# Antibody Fv designs against a C_GCAxxG_C_C family protein

The target was a C_GCAxxG_C_C family protein from Rhodospirillales, possibly a single domain of it. The site comprised helical surfaces and a short adjoining loop.

Target sequence: MSERIETAIEIFGPENCNCSQAVAVAFGEDVGMEKPMAMDVARGFGGGIGRFGLTCGAVTGALMILGLKVSKDEPDEKKAKAKAYEMAGEFRTKFEARHGTMECKSLVGIDLSTEEGKKLNDEKKITRTLCPDFVRTAAEILDDMV

Starting Fv: VH: QVQLQESGPGLVAPSQSLSITCTVSGFPLILNNVNWVRQPPGKGLEWLGMIWNAGRTSYNSALKSRLSISKDNSKSQVFLKMNSLHTDDTARYYCARGKSGETPYWGQGTTLTVSS VL: DIVLTQSPASLSASVGETVTITCRASGNIFNLLAWYQQKQGKSPQLLVYSGSKLADGVPSRFSGSGSGTQYSLKINSLQPEDFGSYYCQHVGAPSSTFGGGTKLEIK

Here is the predicted structure of the unmutated complex.
């Protein structure tokens, strides 16, 4: 399903979707999440959770999709939680195998919460150049799992 | 255009340390990863380690205690240091650039001989 | 660490033949596998990345395939310039590993 992958990359951008929104919107329909809800739920996870450089937005968006897939497939809550953790572990393993970490700050090498980090990012186009790769990786992993 | 060039001492005595410099051009180090690979004479390729765009390092687990990789983004240079050299460390040493470890761009390599 | 077992260690073939080189990983590597060609006295050159994607400028007679722990490089219609050594590489974090190599000789 390369169409979902290309959609995620296409809608990702500074004046469009953040990493989490892009992944959630591109895959949301297949797990019963309408586009407006995907935009709303994922909004705060950009920039590694509100630009603090924590977990990458592409990862958090993917985990939202996986949680919904589990709910679709597994009605028992105890089994659903166990399955969701298993799928999160598989996602983590695949993402870290490609990029070495899920931490936004460690992925991009700057602290976007600081004035210095924002300035360097704007000057060198760091997130604009690097983050499409993280969105693509997350979408490619999801395409195999959903 | 992307280029990488290794420079090193050529000949070093056992138990001493190696220092090789990889000078790059055509790409900024803050956006790219650089790998180090060696090849003993007549043998296969051995991955030594890498430095990520953000400055994190990863090392071959068998060699990790002897290796150190660092860089200077402003000088476009990546440095490989290896301590406690053995004659088995005789090899051609390459630096190579690519995303997430695969390496479409290689330097020419520099030969290190470890001999008394 | 992942161990790659590459086979065969050497291979002789005639121009125009099709050859296949295999690489087996000690665990799932999620298509994080690259193939390289190295001609004698030269630096390695990337042929395939992500298991099956051709690098820029690589002739379409080269193809990679596989998933999980089993990967192959296929060279259709072998040309004289294709002889040399071939290596697979697991391209992962925190470490990477090369296969032992395959020497391809033209009959």
């Amino acid at each position: 399903m390369s169409e979902r992958i290309e959609t995620a990359i296409e809608i990702f951008g500074p004046e469009n979707c953040n990493c989490s929104q892009a992944v959630a919107v591109a895959f949301g329909e297949d797990v019963g999440m309408e586009k407006p809800m995907a935009m709303d739920v994922a909004r705060g996870f950009g920039g590694g959770i509100g630009r603090f450089g924590l977990t990458c937005g592409a990862v958090t968006g993917a985990l939202m999709i996986l949680g919904l897939k589990v709910s679709k497939d597994e009605p028992d809550e105890k089994k659903a939680k166990a399955k969701a953790y298993e799928m999160a572990g598989e996602f983590r393993t695949k993402f870290e195998a490609r990029h070495g970490t899920m931490e936004c700050k460690s992925l991009v090498g700057i602290d976007l919460s600081t004035e210095e980090g924002k300035k360097l990012n704007d000057e060198k186009k760091i997130t604009r150049t690097l983050c499409p790769d993280f969105v693509r990786t997350a979408a490619e992993i999801l395409d195999d799992m959903v | 255009q992307v280029q990488l060039q290794e420079s090193g001492p050529g000949l070093v005595a056992p138990s001493q340390s190696l220092s090789i410099t990889c000078t790059v051009s055509g790409f900024p180090l803050i956006l790219n990863n650089v790998n180090w690979v060696r090849q003993p004479p007549g043998k296969g390729l051995e991955w030594l380690g890498m430095i990520w765009n953000a400055g994190r390092t990863s090392y071959n687990s068998a060699l990790k205690s002897r290796l150190s990789i660092s860089k200077d983004n402003s000088k476009s240079q990546v440095f490989l240091k290896m301590n406690s050299l053995h004659t088995d460390d005789t090899a051609r040493y390459y630096c190579a650039r690519g995303k997430s470890g695969e390496t479409p761009y290689w330097g020419q390599g520099t030969t290190l001989t470890v001999s008394s | 660490d992942i161990v790659l077992t590459q086979s065969p260690a050497s291979l002789s073939a005639s121009v125009g033949e099709t050859v296949t080189i295999t690489c087996r990983a000690s665990g799932n590597i999620f298509n994080l596998l690259a193939w390289y060609q190295q001609k004698q006295g030269k630096s390695p050159q990337l042929l395939v990345y992500s298991g099956s994607k051709l690098a820029d400028g690589v002739p379409s007679r080269f193809s990679g395939s596989g998933s999980g722990t089993q990967y192959s490089l296929k060279i259709n219609s072998l040309q004289p310039e294709d002889f040399g050594s071939y290596y697979c590489q697991h391209v992962g974090a925190p470490s990477s590993t090369f296969g032992g190599g395959t020497k391809l000789e033209i009959k």

Numbering is sequential along each chain. All structures were modelled, and every gain, loss or tie was a computed estimate rather than a measurement. Each design was made from, and compared with, the best so far, called the parent.

## The heavy-chain loops and light-chain rim

The first design combined heavy-chain Ala54Met, Lys99Arg and Ser100Arg. Ala54 had grazed target Ser106, Val108 and Gly109, Lys99 had paired with target Asp133, and Ser100 had rested on target Arg98. Predicted binding stayed about the same, and the parent was kept. Met54 packed on target Val108 and Arg100 paired with target Glu140, but the new arginines lay near target Arg136 and Arg98, so repulsion may have offset any gain.

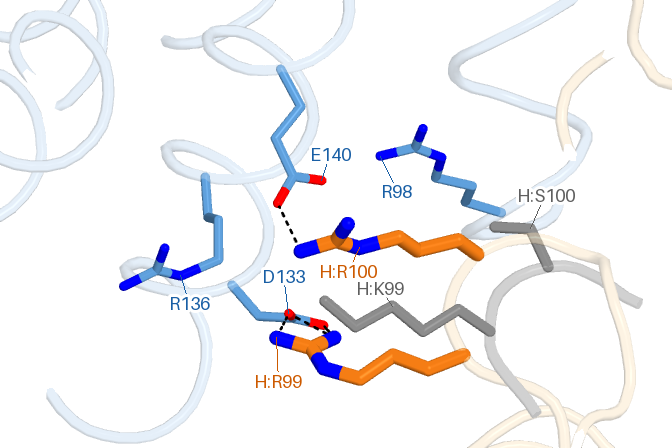
Heavy-chain Ser100Arg and Lys99Arg near target Arg98, Asp133, Arg136 and Glu140, with old side chains gray, new ones orange and target residues blue. Throughout, dashed lines are the polar contacts of just the one model drawn; the text goes by what most predictions agree on, which may be fewer bonds.

Next came heavy-chain Leu31Val and Ala54Ile with light-chain Phe30Trp and Ala93Gly. Leu31 had packed on target Ile126, Thr129 and Leu130, and Phe30 on target Thr93 and Lys94; Ala93 had shared a backbone hydrogen bond with target Ala97. This set appeared to hurt predicted binding. No reliable pose emerged, leaving the cause unresolved.

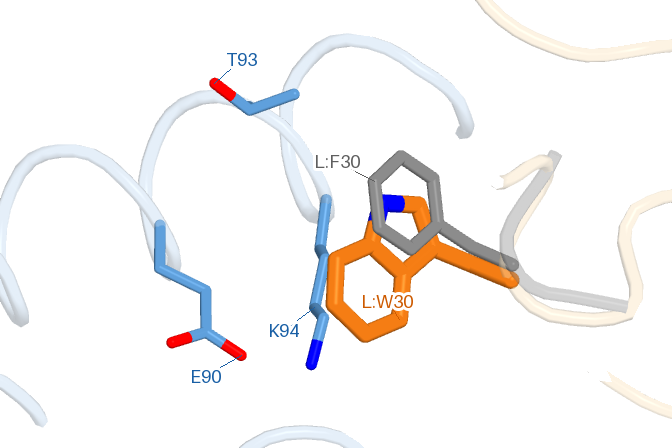
Light-chain Phe30Trp beside target Glu90, Thr93 and Lys94, overlaid on the parent's pose.

Heavy-chain Leu31Val was then combined with Ile30Val, Arg56His and Glu102Gln in the same chain. Ile30 had touched target Lys124, Arg56 had hydrogen-bonded to the target backbone at His99 and Ser106, and Glu102 had paired with target Arg98. The design ranked below the parent for predicted binding and could not be placed with confidence. Shorter hydrophobic side chains and a lost charge pair were possible causes.

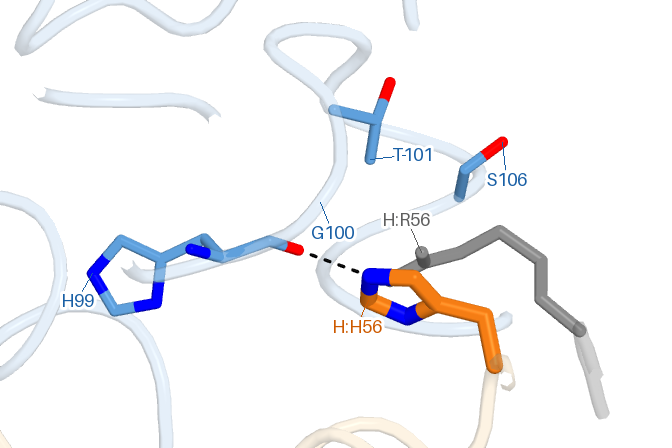
Heavy-chain Arg56His near target His99, Gly100, Thr101 and Ser106.

Another design joined heavy-chain Trp52Phe, Ala54Asn, Lys99Arg and Ser100Gly. Trp52 had covered target His99 and Gly100, alongside the Ala54, Lys99 and Ser100 contacts described above. Predicted binding improved, and this became the parent. Phe52 also packed on target Arg98, and Asn54 hydrogen-bonded to the backbone of target Ser106. Arg99, although near target Arg98, formed salt bridges with target Asp133 and Glu140 and a hydrogen bond with Thr137. Since Lys99Arg had also appeared in the neutral design, it may have needed a small neighbor such as glycine to settle there.

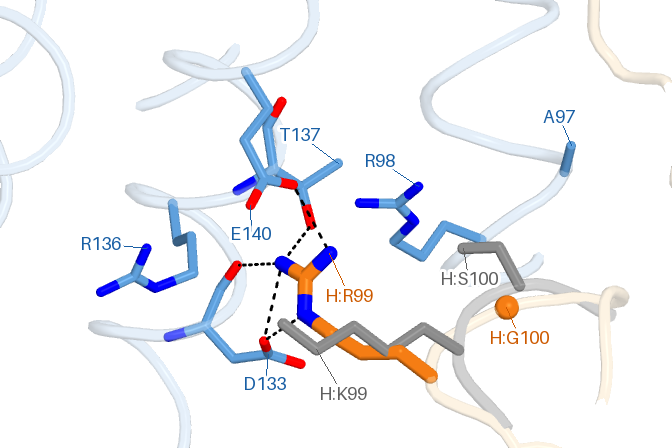
Heavy-chain Lys99Arg and Ser100Gly among target Ala97, Arg98, Asp133, Arg136, Thr137 and Glu140.

Heavy-chain Arg56Ile was paired with light-chain Ala93Pro. In the parent, Arg56 lay against target Thr101, and Ala93 only brushed target Glu96 and Ala97. The pair helped predicted binding and was carried forward. Ile56 retained the Thr101 contact, Pro93 packed on target Thr93, Glu96 and Ala97, and heavy-chain Asn54 moved its hydrogen bond to the backbone of target His99. Proline may have both filled space and stiffened its loop, though neither edit was tested alone.

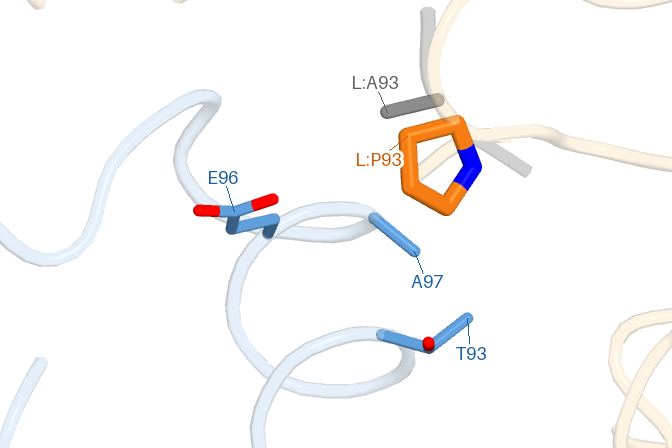
Light-chain Ala93Pro against target Thr93, Glu96 and Ala97.

## Contacts along the helices

Heavy-chain Arg99Asn, Gly100Arg and Pro104Val were introduced with light-chain Phe30Gly. Arg99 had engaged target Asp133 and Glu140, Gly100 had skimmed target Ala97 and Arg98, and Phe30 had packed on target Glu90 and Thr93; Pro104 had no consistent contact. The design ranked far below the parent for predicted binding, with no dependable pose. Asparagine cannot form salt bridges and glycine offers no side chain for packing, so either change could have contributed.

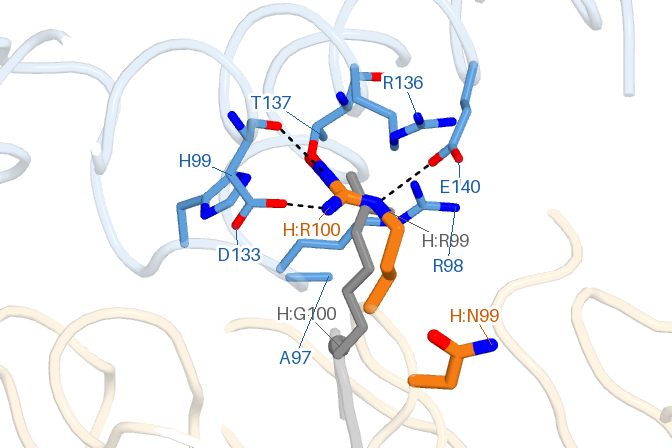
Heavy-chain Gly100Arg and Arg99Asn near target Arg98, Asp133, Arg136 and Glu140.

The next edits were light-chain Phe30Leu, Leu32Phe and Lys53Arg. Beside Phe30, Leu32 had packed on target Thr93, Lys94 and Ala97, while Lys53 had paired with target Asp144. Predicted binding worsened sharply, and the pose became uncertain. A rigid ring at light-chain 32 may have crowded the helix, but the edits could not be separated.

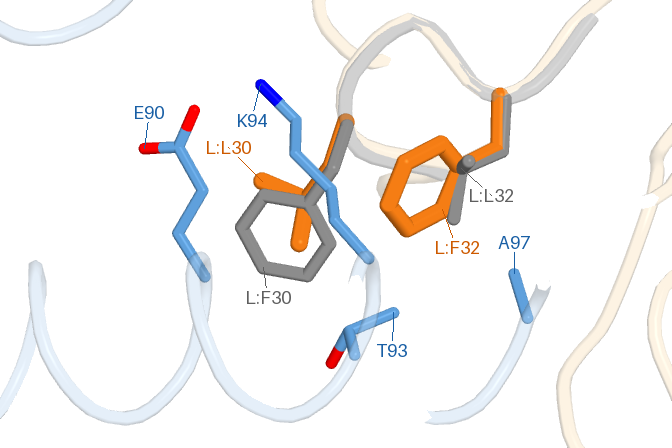
Light-chain Leu32Phe and Phe30Leu beside target Glu90, Thr93, Lys94 and Ala97, overlaid on the parent's pose.

## The helix end and adjoining loop

Heavy-chain Phe52Ala and Gly101Leu replaced a ring lying across target Arg98, His99 and Gly100 and a glycine just touching target Ala97. They appeared to hurt predicted binding severely. Although no trustworthy pose was obtained, alanine plausibly left a gap and leucine may have lacked room.

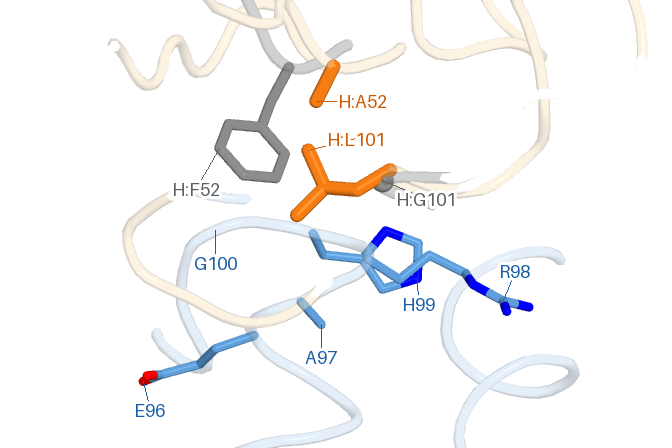
Heavy-chain Phe52Ala and Gly101Leu near target Glu96, Ala97, Arg98, His99 and Gly100.

Heavy-chain Asn54Asp and Ile56Phe followed. Asn54 had hydrogen-bonded to the backbone of target His99 and packed on Leu107, while Ile56 had rested on target Thr101. The design ranked far lower for predicted binding and lacked a settled pose. Aspartate has no amide to donate a hydrogen bond, which may have mattered, as may the bulk of phenylalanine.

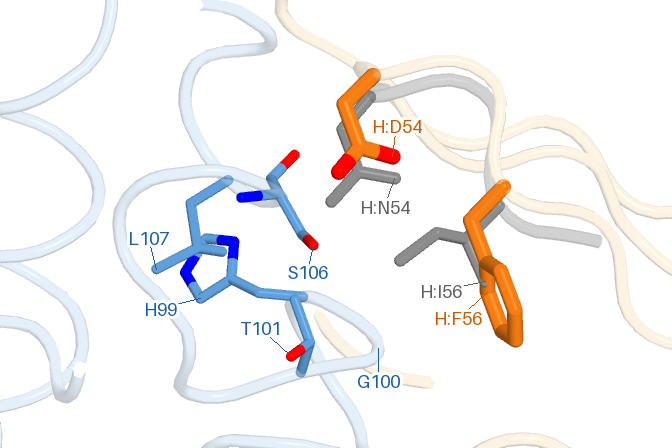
Heavy-chain Ile56Phe and Asn54Asp near target His99, Thr101, Ser106 and Leu107, overlaid on the parent's pose.

Heavy-chain Phe52Asn, Arg99Lys and Gly100Lys altered the residues around target Arg98 and Asp133. Predicted binding fell steeply, again without a reliable pose. Lysine at heavy-chain 99 had paired with Asp133 in the starting design, so losing the ring or adding a cation near Arg98 seemed the likelier cause.

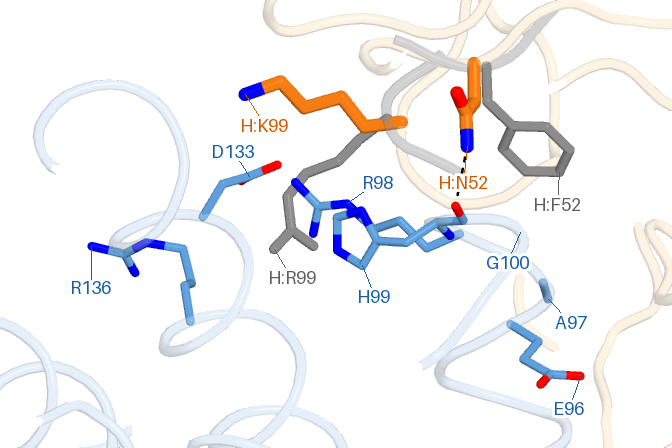
Heavy-chain Arg99Lys and Phe52Asn near target Arg98, His99, Gly100, Asp133 and Arg136.

Heavy-chain Asn53Ala was combined with light-chain Phe30Leu. Asn53 had only grazed target His99 and Leu130, whereas Phe30 had packed on target Glu90 and Thr93. The pair helped predicted binding and became the parent. Ala53 made no steady contact, Leu30 kept the ring's partners, and light-chain Leu32 lost target Thr93. These contacts did not explain the gain, but the result suggested that the earlier light-chain loss had involved Leu32Phe or Lys53Arg.

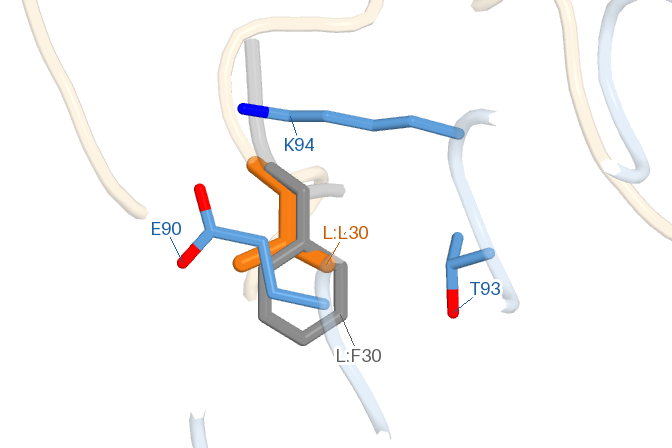
Light-chain Phe30Leu beside target Glu90, Thr93 and Lys94.

Heavy-chain Ile30Leu and Phe52Leu changed a marginal contact with target Leu130 and the ring over target Arg98 to Gly100. The design ranked far below the parent for predicted binding. Leu30 packed on Leu130, but Leu52 reached only target His99, and heavy-chain Asn54 lost target Leu107. Despite small packing gains nearby, a branched side chain apparently could not replace a flat aromatic face.

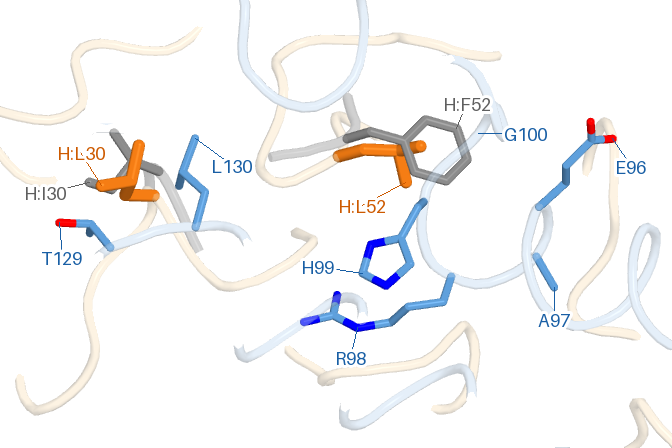
Heavy-chain Phe52Leu and Ile30Leu near target Arg98, His99, Gly100, Thr129 and Leu130.

## Polar contacts and the periphery

Heavy-chain Asn54Gln and Gly100Leu were tested with light-chain Lys53Tyr. The old residues had respectively hydrogen-bonded to target His99, brushed target Ala97 and Arg98, and paired with target Asp144. Predicted binding worsened greatly. Gln54 packed on target Leu107 and Phe134 without the backbone hydrogen bond, and Tyr53 replaced the salt bridge with a hydrogen bond. Leu100 packed on Arg98, while neighboring Arg99 lost target Asp133. The added packing probably could not repay these polar losses.

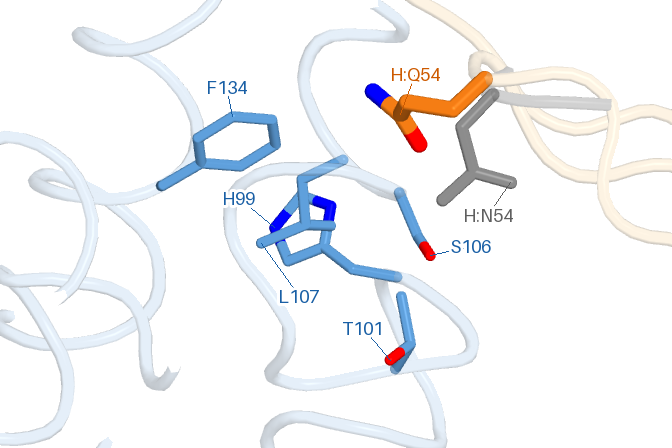
Heavy-chain Asn54Gln near target His99, Thr101, Ser106, Leu107 and Phe134.

Heavy-chain Ser58Arg, Glu102Lys and Pro104Asp changed positions with no steady target contact in the parent. Together they helped predicted binding and were retained. Arg58 hydrogen-bonded to the backbone of target Gly100, on which heavy-chain Ile56 now packed. Heavy-chain Arg99 moved away from target Arg98, giving up its Arg136 packing and Asp133 backbone bond. Arg58's reach offered a plausible explanation, although Lys102 and Asp104, still out of contact, could have acted indirectly.

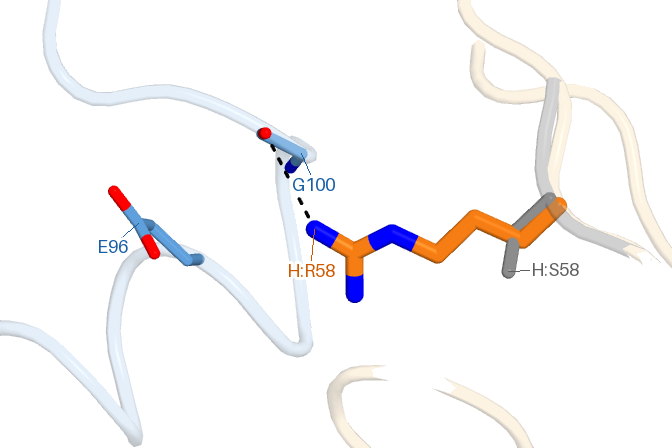
Heavy-chain Ser58Arg near target Glu96 and Gly100.

## The resulting interface

This last design was the best overall, with a confidently modelled interface and far better predicted binding than the start. It carried heavy-chain Trp52Phe, Asn53Ala, Ala54Asn, Arg56Ile, Ser58Arg, Lys99Arg, Ser100Gly, Glu102Lys and Pro104Asp, plus light-chain Phe30Leu and Ala93Pro.

Final Fv: VH: QVQLQESGPGLVAPSQSLSITCTVSGFPLILNNVNWVRQPPGKGLEWLGMIFANGITRYNSALKSRLSISKDNSKSQVFLKMNSLHTDDTARYYCARGRGGKTDYWGQGTTLTVSS VL: DIVLTQSPASLSASVGETVTITCRASGNILNLLAWYQQKQGKSPQLLVYSGSKLADGVPSRFSGSGSGTQYSLKINSLQPEDFGSYYCQHVGPPSSTFGGGTKLEIK

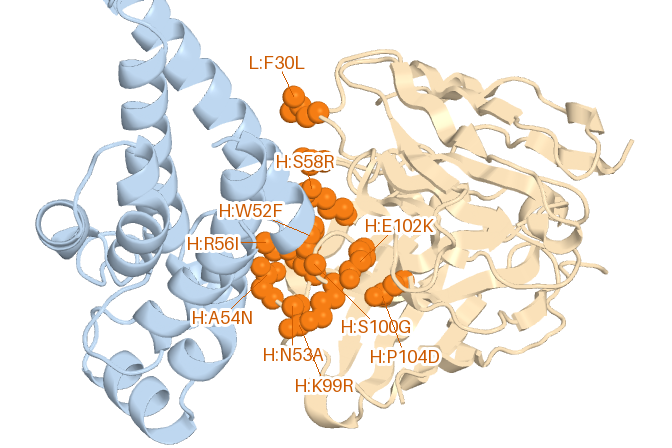
The final complex, with the target pale blue, the binder pale orange and side chains differing from the start as orange spheres.

The predictions favored an aromatic ring at heavy-chain 52 over target Arg98 to Gly100, flanked by heavy-chain Asn54 and Arg58 hydrogen-bonding to the target backbone and Ile56 packing on the loop. They also favored cations facing the target's acids: heavy-chain Arg99 at Asp133 and light-chain Lys53 at Asp144. Moderate-sized nonpolar residues suited the helices, with light-chain Leu30, Leu32 and Pro93 along target Glu90 to Ala97, and heavy-chain Leu31 on target Leu130.

The predictions argued against removing the ring at heavy-chain 52, replacing Asn54 with aspartate or glutamine, shortening heavy-chain Leu31, or placing bulky or positive side chains at heavy-chain 100. Because edits always came in groups, these preferences for individual positions remained inferences.